Client: The target is a MarR family transcriptional regulator from Haladaptatus, possibly just one domain of it: MDEDTVALGVELLSKLEHPELSVAEAVDRIETVTTNPALTRTILDEAEKRGVIERENGIIRPQGGGYLRFESDVVTKEGDFSCRRCGTGISTGYFMKLDAGEHGPFGSSCIRKVTGRE

The starting design is a 93-residue minibinder: MEEKRRKFLKEIVKKYNIKNPEDFEILSFKEKIKLAKKYGLDDEAKILEKVMKESRSYKDGKLVPNPAKIRKSSSYKRLSEEFKKDLKKVLKQ

The two are predicted to dock like this:
């Protein structure tokens, strides 16, 4: 089991600003980190154990107190990227600066959707 | 509900300790296909395979299935909701 991947996934969940997410929506965000179903279960279980999320009746509620500050915690890079979530070609990549590592690239709309900043 | 579908859903409940129909989404698309074929749900497996083939994007120079595109597909949405509806019945016994 890849402990770095789990740490990244749990940290990602701690940064979500949604009041609640369906399981499908939470998995959508985790799939930007890993598509391994064993790791997906581990990320959700660990996040719940740590109190990073609450799970109730198929609803996931992020409980993180840490905010991504887009001014300092998101880095943009110019290049030729594919958005990590939707796969669309982008010239400006948005990366989250997480303690567990840099996570991206995303298009501007996808990073807002993933984090709940729409 | 067909007996094949019931057995398929019971396997998912047992293997993944499913408590809620929405937890169906935790299974990978490949695992859903594998289990559907195992239990003779061939039409459903073909739908899932088609959606995966049609919903691809480049990652590291290779054309691979893209989860966000798959979940956006109307075919996947319809099939997933059917399974969740029947899964609700299996969970009630």
């Amino acid at each position: 089991m890849d402990e770095d991947t789990v740490a990244l996934g749990v940290e990602l969940l701690s940064k979500l600003e949604h009041p609640e997410l369906s399981v499908a929506e939470a998995v959508d965000r985790i799939e930007t980190v890993t598509t391994n179903p064993a790791l997906t279960r581990t990320i959700l279980d660990e996040a719940e154990k740590r109190g990073v999320i609450e799970r109730e009746n198929g609803i996931i509620r992020p409980q993180g107190g840490g905010y991504l500050r887009f001014e300092s915690d998101v880095v943009t890079k110019e290049g030729d990227f594919s958005c990590r979530r939707c796969g669309t070609g982008i010239s400006t990549g948005y990366f989250m600066k997480l303690d567990a590592g840099e996570h991206g690239p995303f298009g501007s709309s996808c990073i807002r959707k993933v984090t709940g900043r729409e | 509900m067909e007996e094949k579908r019931r057995k398929f859903l019971k396997e998912i409940v047992k293997k993944y300790n499913i408590k809620n129909p929405e937890d169906f989404e935790i299974l990978s698309f490949k695992e859903k296909i594998k289990l559907a074929k195992k239990y003779g749900l061939d039409d459903e497996a073909k739908i899932l395979e088609k959606v995966m083939k049609e919903s691809r994007s480049y990652k590291d120079g290779k054309l691979v299935p893209n989860p966000a595109k798959i979940r956006k597909s109307s075919s996947y949405k319809r099939l997933s909701e059917e399974f969740k509806k029947d899964l609700k019945k299996v969970l009630k016994q």

How does it sit on the target?

Consultant: Everything I say about structure and binding comes from computed predictions, with nothing measured. The binder's second helix supplies one patch. Its Glu22 lies against target Val23 and Gly58, Asp23 forms a salt bridge with Arg55, Glu25 rests on Ala24, and Ile26 meets Val23, Arg41 and Leu44. Nearby, binder Tyr16, Asn20 and Ser28 touch target Arg41, Asn57 and Pro37, respectively.

In a second patch, binder Ser57 lies against target Gly87, while Lys59 sits near the similarly charged Arg84. Binder Asn66 touches target Cys86 and hydrogen bonds to the backbone of Arg85, which Ala68 also contacts. From the binder's fifth helix, Pro67 rests on target Glu31 and Arg71 makes a salt bridge with it.

Client: With that as the parent sequence, what does the first step, E25W with S57T, do?

Consultant: Predicted affinity is far lower. The binder's contacts with target Ala24 and Gly87 give way to an uncertain placement. Both new side chains are bulkier and could crowd the surface, but this step cannot separate their effects.

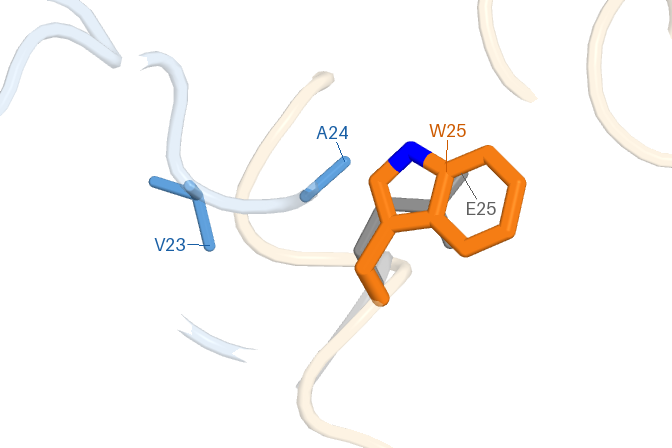
E25W near target Val23 and Ala24, with the old side chain in gray, the new one in orange and target residues in blue. The close-ups each come from a single predicted structure, whose polar contacts are dashed; the text follows the consensus of the predictions, so the two can differ.

Client: What about A36L, in the binder's third helix?

Consultant: It is predicted to be neutral. Neither alanine nor leucine keeps contact with the target. Binder Glu31 picks up a contact with target Pro37, to no evident benefit, so the parent sequence stays.

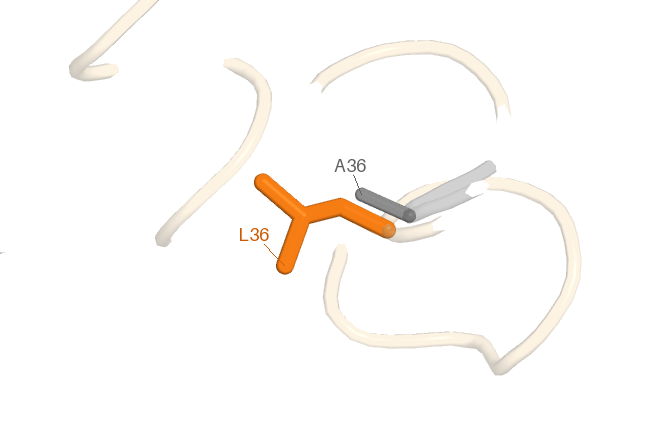
A36L, with no target residue close enough to draw.

Client: And Y16D together with I26K?

Consultant: The pair ranks much lower, and the binder has no reliable position. Its Tyr16 rests on target Arg41, and Ile26 fits against Val23, Arg41 and Leu44. Putting lysine beside hydrophobic residues and an arginine is a plausible cause, though losing the aromatic ring may matter too.

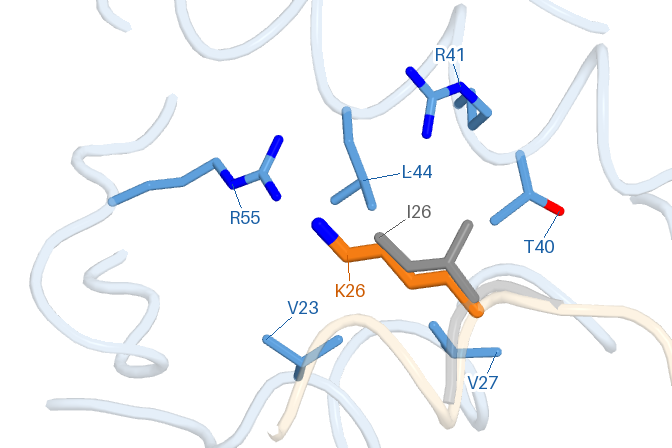
I26K overlaid on the parent's pose, among target residues including Val23, Arg41 and Leu44.

Client: How do Y58D and R71N fare?

Consultant: The modelled interface deteriorates sharply, leaving no dependable arrangement. Binder Tyr58, in the first strand, only grazes target Ser82, whereas Arg71 pairs with Glu31. Asparagine cannot make that salt bridge, which makes it a suspect, but the aspartate could also contribute.

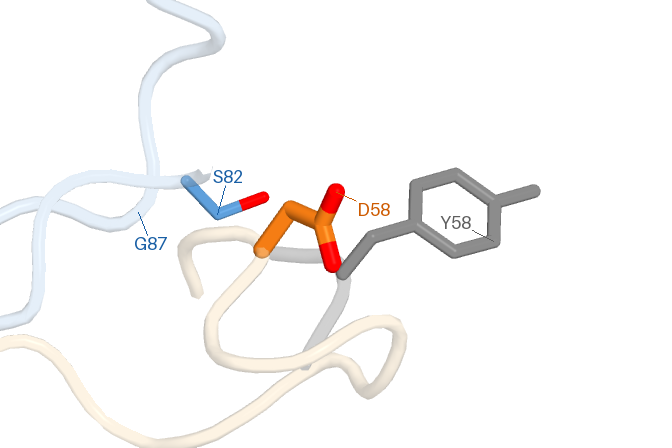
Y58D beside target Ser82 and Gly87.

Client: What if R71F is the only mutation?

Consultant: It is predicted to be strongly deleterious. The salt bridge to target Glu31 goes, and the complex becomes uncertain. An aromatic ring apparently cannot replace the positive charge facing this acidic helix.

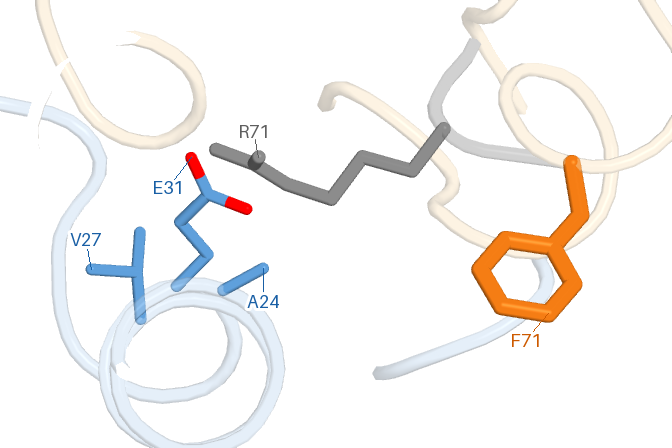
R71F superimposed on the parent's pose, near target Ala24, Val27 and Glu31.

Client: And R71L?

Consultant: Predicted affinity is again much lower, with no trustworthy placement. Leucine is smaller than phenylalanine yet equally unable to pair with target Glu31, suggesting that the trouble is lost charge more than ring bulk.

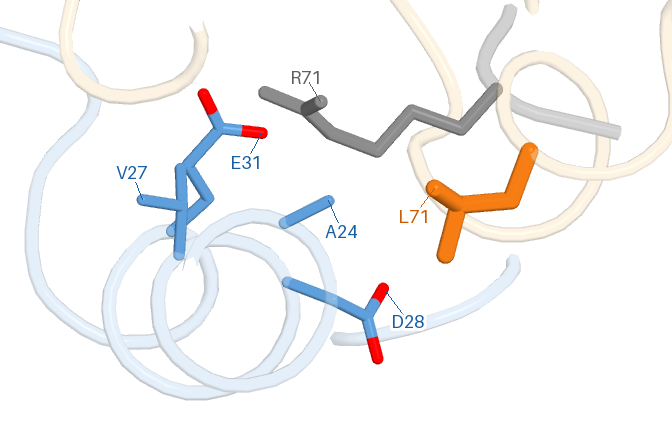
R71L near target Ala24, Val27, Asp28 and Glu31.

Client: What happens with S28V and S57F?

Consultant: That variant ranks lower. The binder's two serines sit against target Pro37 and Gly87, and with larger hydrophobic replacements its position is unresolved. Either site may be short of room.

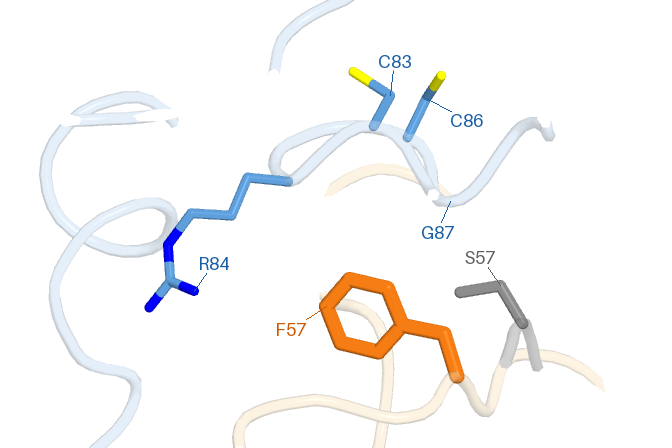
S57F beside target Cys83, Arg84, Cys86 and Gly87.

Client: How about I33V with V64S?

Consultant: Predicted affinity is higher, and this becomes the parent sequence. The positions lie in the binder's third helix and second strand, and neither has a lasting target contact before or after. The contacts leave the gain unexplained, and neither mutation can be credited alone.

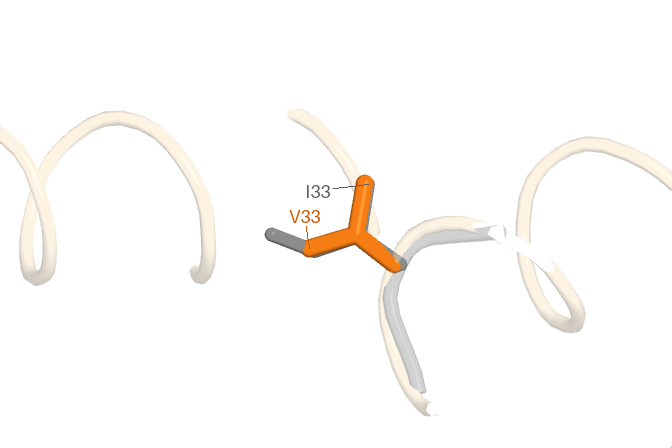
I33V, with no target residue within drawing range.

Client: What do E22Y and S28H do on that background?

Consultant: The modelled interface deteriorates. Binder Tyr22 keeps the contacts with target Val23 and Gly58 and adds Asn57, while His28 still meets Pro37. Binder Asp23 gains a salt bridge to target Arg41, but Ile26 trades Val23 for Pro37. The larger side chains may shift the helix into a poorer fit despite the added contacts.

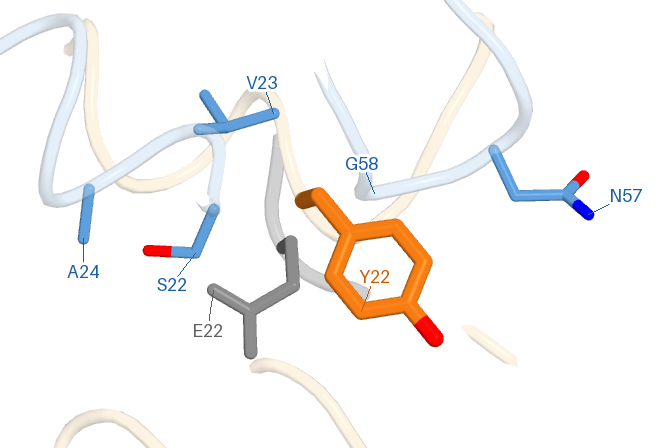
E22Y near target residues including Val23, Asn57 and Gly58.

Client: And S57A by itself?

Consultant: It ranks about level with the parent sequence, which is retained. Alanine rests on target Gly87 as serine does, and binder Asn66 gains a contact with Cys86 relative to this parent. The serine hydroxyl seems dispensable.

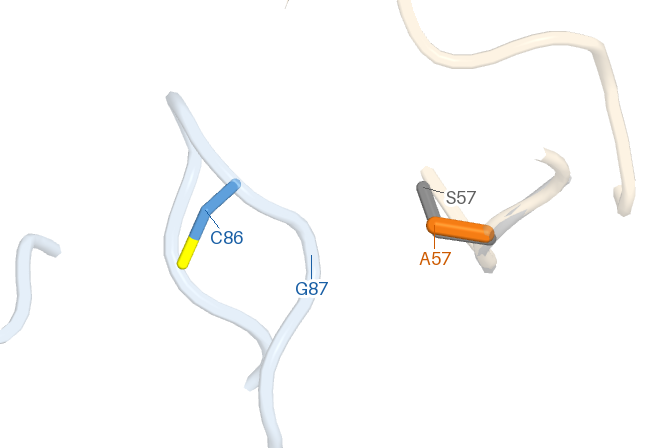
S57A beside target Cys86 and Gly87.

Client: What is the effect of D23K?

Consultant: This mutation is predicted to be highly deleterious. Binder Asp23 pairs with target Arg55, whereas with lysine no convincing complex emerges. The likely reason is that attraction turns into repulsion.

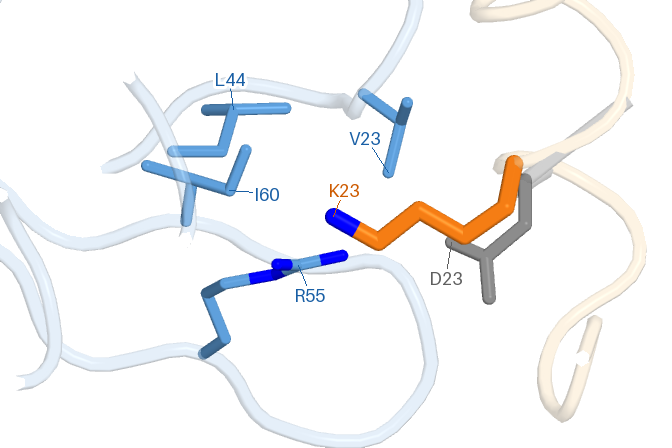
D23K laid over the parent's pose, near target Val23, Leu44, Arg55 and Ile60.

Client: What about K72S, in the binder's fifth helix?

Consultant: It ranks higher and is carried forward. Although the position adjoins binder Arg71, neither lysine nor serine consistently touches the target, so any benefit is presumably indirect.

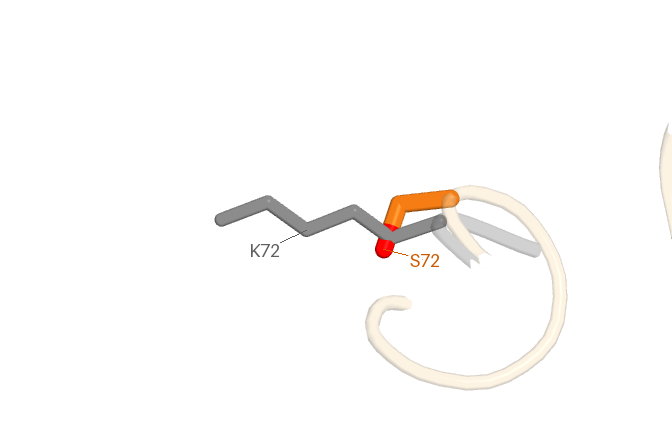
K72S, with no target residue near enough to show.

Client: How does S57G do?

Consultant: The modelled interface improves, giving a new parent sequence. Glycine only brushes target Cys86 and Gly87, but neighboring binder Tyr58 gains a backbone-to-backbone hydrogen bond with Gly87. Binder Lys59 also loses its close approach to target Arg84. Since alanine brings no gain, complete removal of the side chain, or glycine's flexibility, may be what lets the backbones meet.

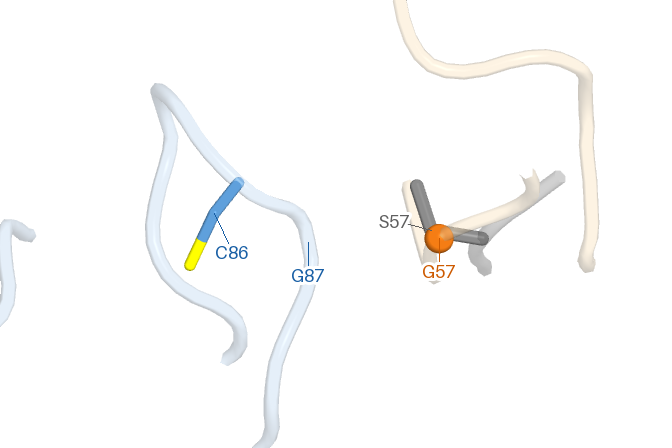
S57G beside target Cys86 and Gly87.

Client: What follows from E22T with R71E?

Consultant: Predicted affinity is far lower, and the binder's placement is doubtful. In the parent sequence, Glu22 touches target Val23 and Gly58, while Arg71 lies on Val27 and pairs with Glu31. Placing an acid opposite Glu31 probably hurts, consistent with the other replacements of Arg71, though threonine's share is unknown.

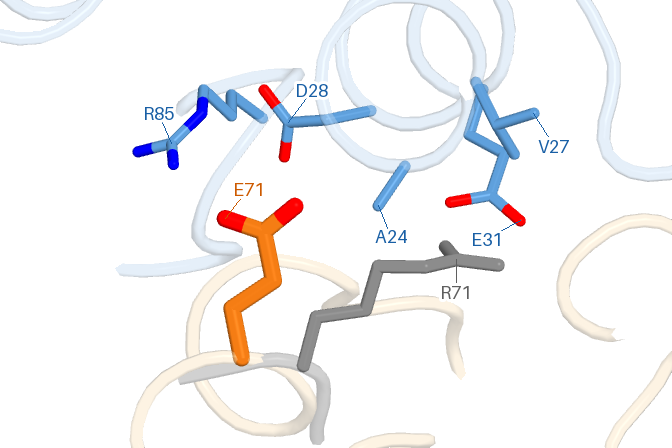
R71E overlaid on the parent's pose, near target residues including Val27, Asp28 and Glu31.

Client: And E25W on its own?

Consultant: It ranks far lower. Binder Glu25 rests on target Ala24, while tryptophan yields no settled complex, perhaps because its rigid rings cannot fit there. This mutation could account for the first step's result without any effect from S57T.

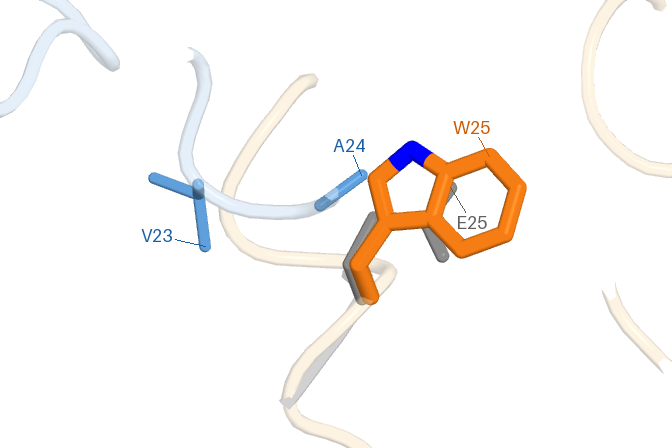
E25W beside target Val23 and Ala24.

Client: What does K69Y do in the fifth helix?

Consultant: It is predicted to be strongly deleterious. Binder Lys69 only skims target Cys86 and Thr88, whereas tyrosine lies against Cys86 and hydrogen bonds to its backbone and to Thr88. However, binder Lys59 is again close to target Arg84. That repulsion, or the loss of lysine's charge, might contribute, but the contacts do not readily explain so large a drop.

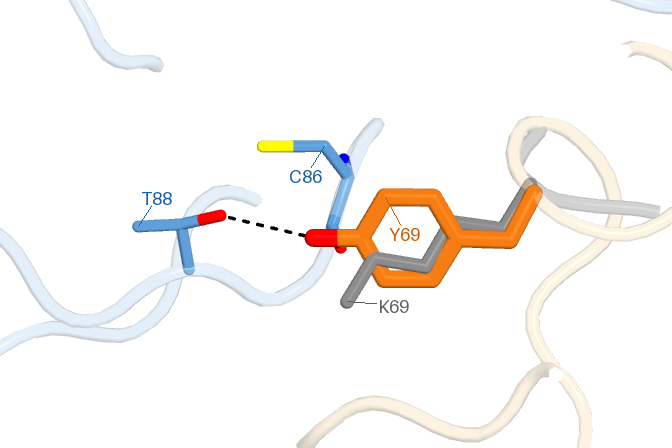
K69Y beside target Cys86 and Thr88.

Client: And Y58S?

Consultant: Predicted affinity is lower. Serine keeps the backbone hydrogen bond to target Gly87 and adds a hydrogen bond to Ser82. The tyrosine ring may help support the binder's own strand, although that is only an inference.

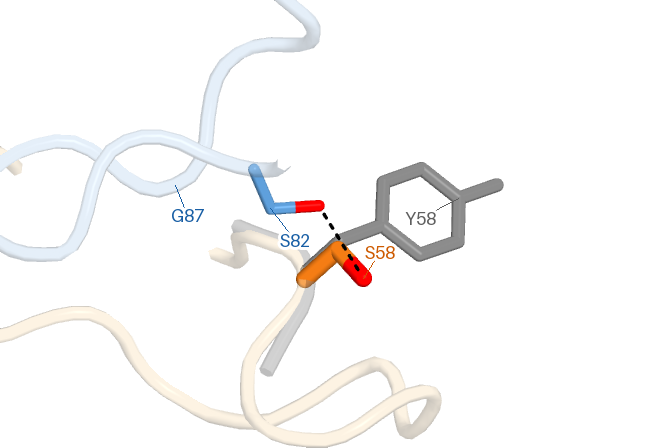
Y58S beside target Ser82 and Gly87.

Client: Which design is best overall?

Consultant: The one combining I33V, V64S, K72S and S57G. It ranks far higher than the start and has a confidently modelled interface.

Its sequence is: MEEKRRKFLKEIVKKYNIKNPEDFEILSFKEKVKLAKKYGLDDEAKILEKVMKESRGYKDGKLSPNPAKIRSSSSYKRLSEEFKKDLKKVLKQ

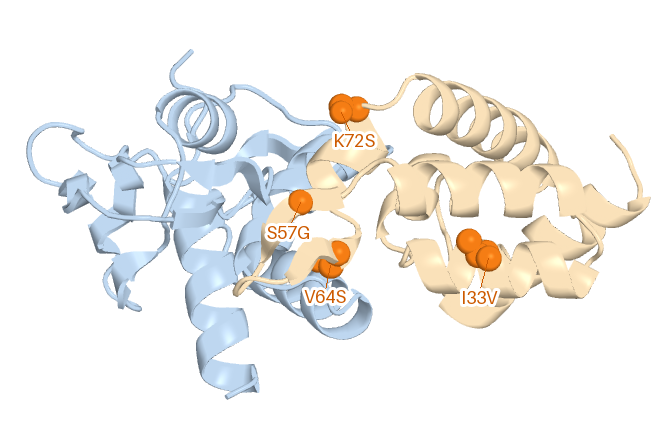
The final complex, with the target in pale blue, the binder in pale orange and the side chains changed from the start as orange spheres.

Client: So what does this target want from a binder?

Consultant: The predictions favor two complementary charges: an acid at binder position 23 facing target Arg55, and arginine at 71 reaching across Val27 to Glu31. They also favor glycine at 57, with the backbone of Tyr58 bonded to target Gly87.

Around these, the best model keeps hydrophobic Ile26 against target Thr40 and Leu44, with binder Glu22 on Val23 and Gly58, Glu25 on Ala24, and small Ser28 on Pro37. Binder Asn66 bonds to the backbone of target Arg85, while compact Pro67 and Ala68 rest on Glu31 and Arg85.

The predictions argue against reversing the charge at binder position 23 or removing it at 71, and against tryptophan at 25, tyrosine at 69 and serine at 58. Lysine at 26 and extra bulk at 22, 28 or 57 are also suspect, though seen only in paired mutations. Added contacts alone are a poor guide to predicted affinity here, and residues away from the interface deserve attention too.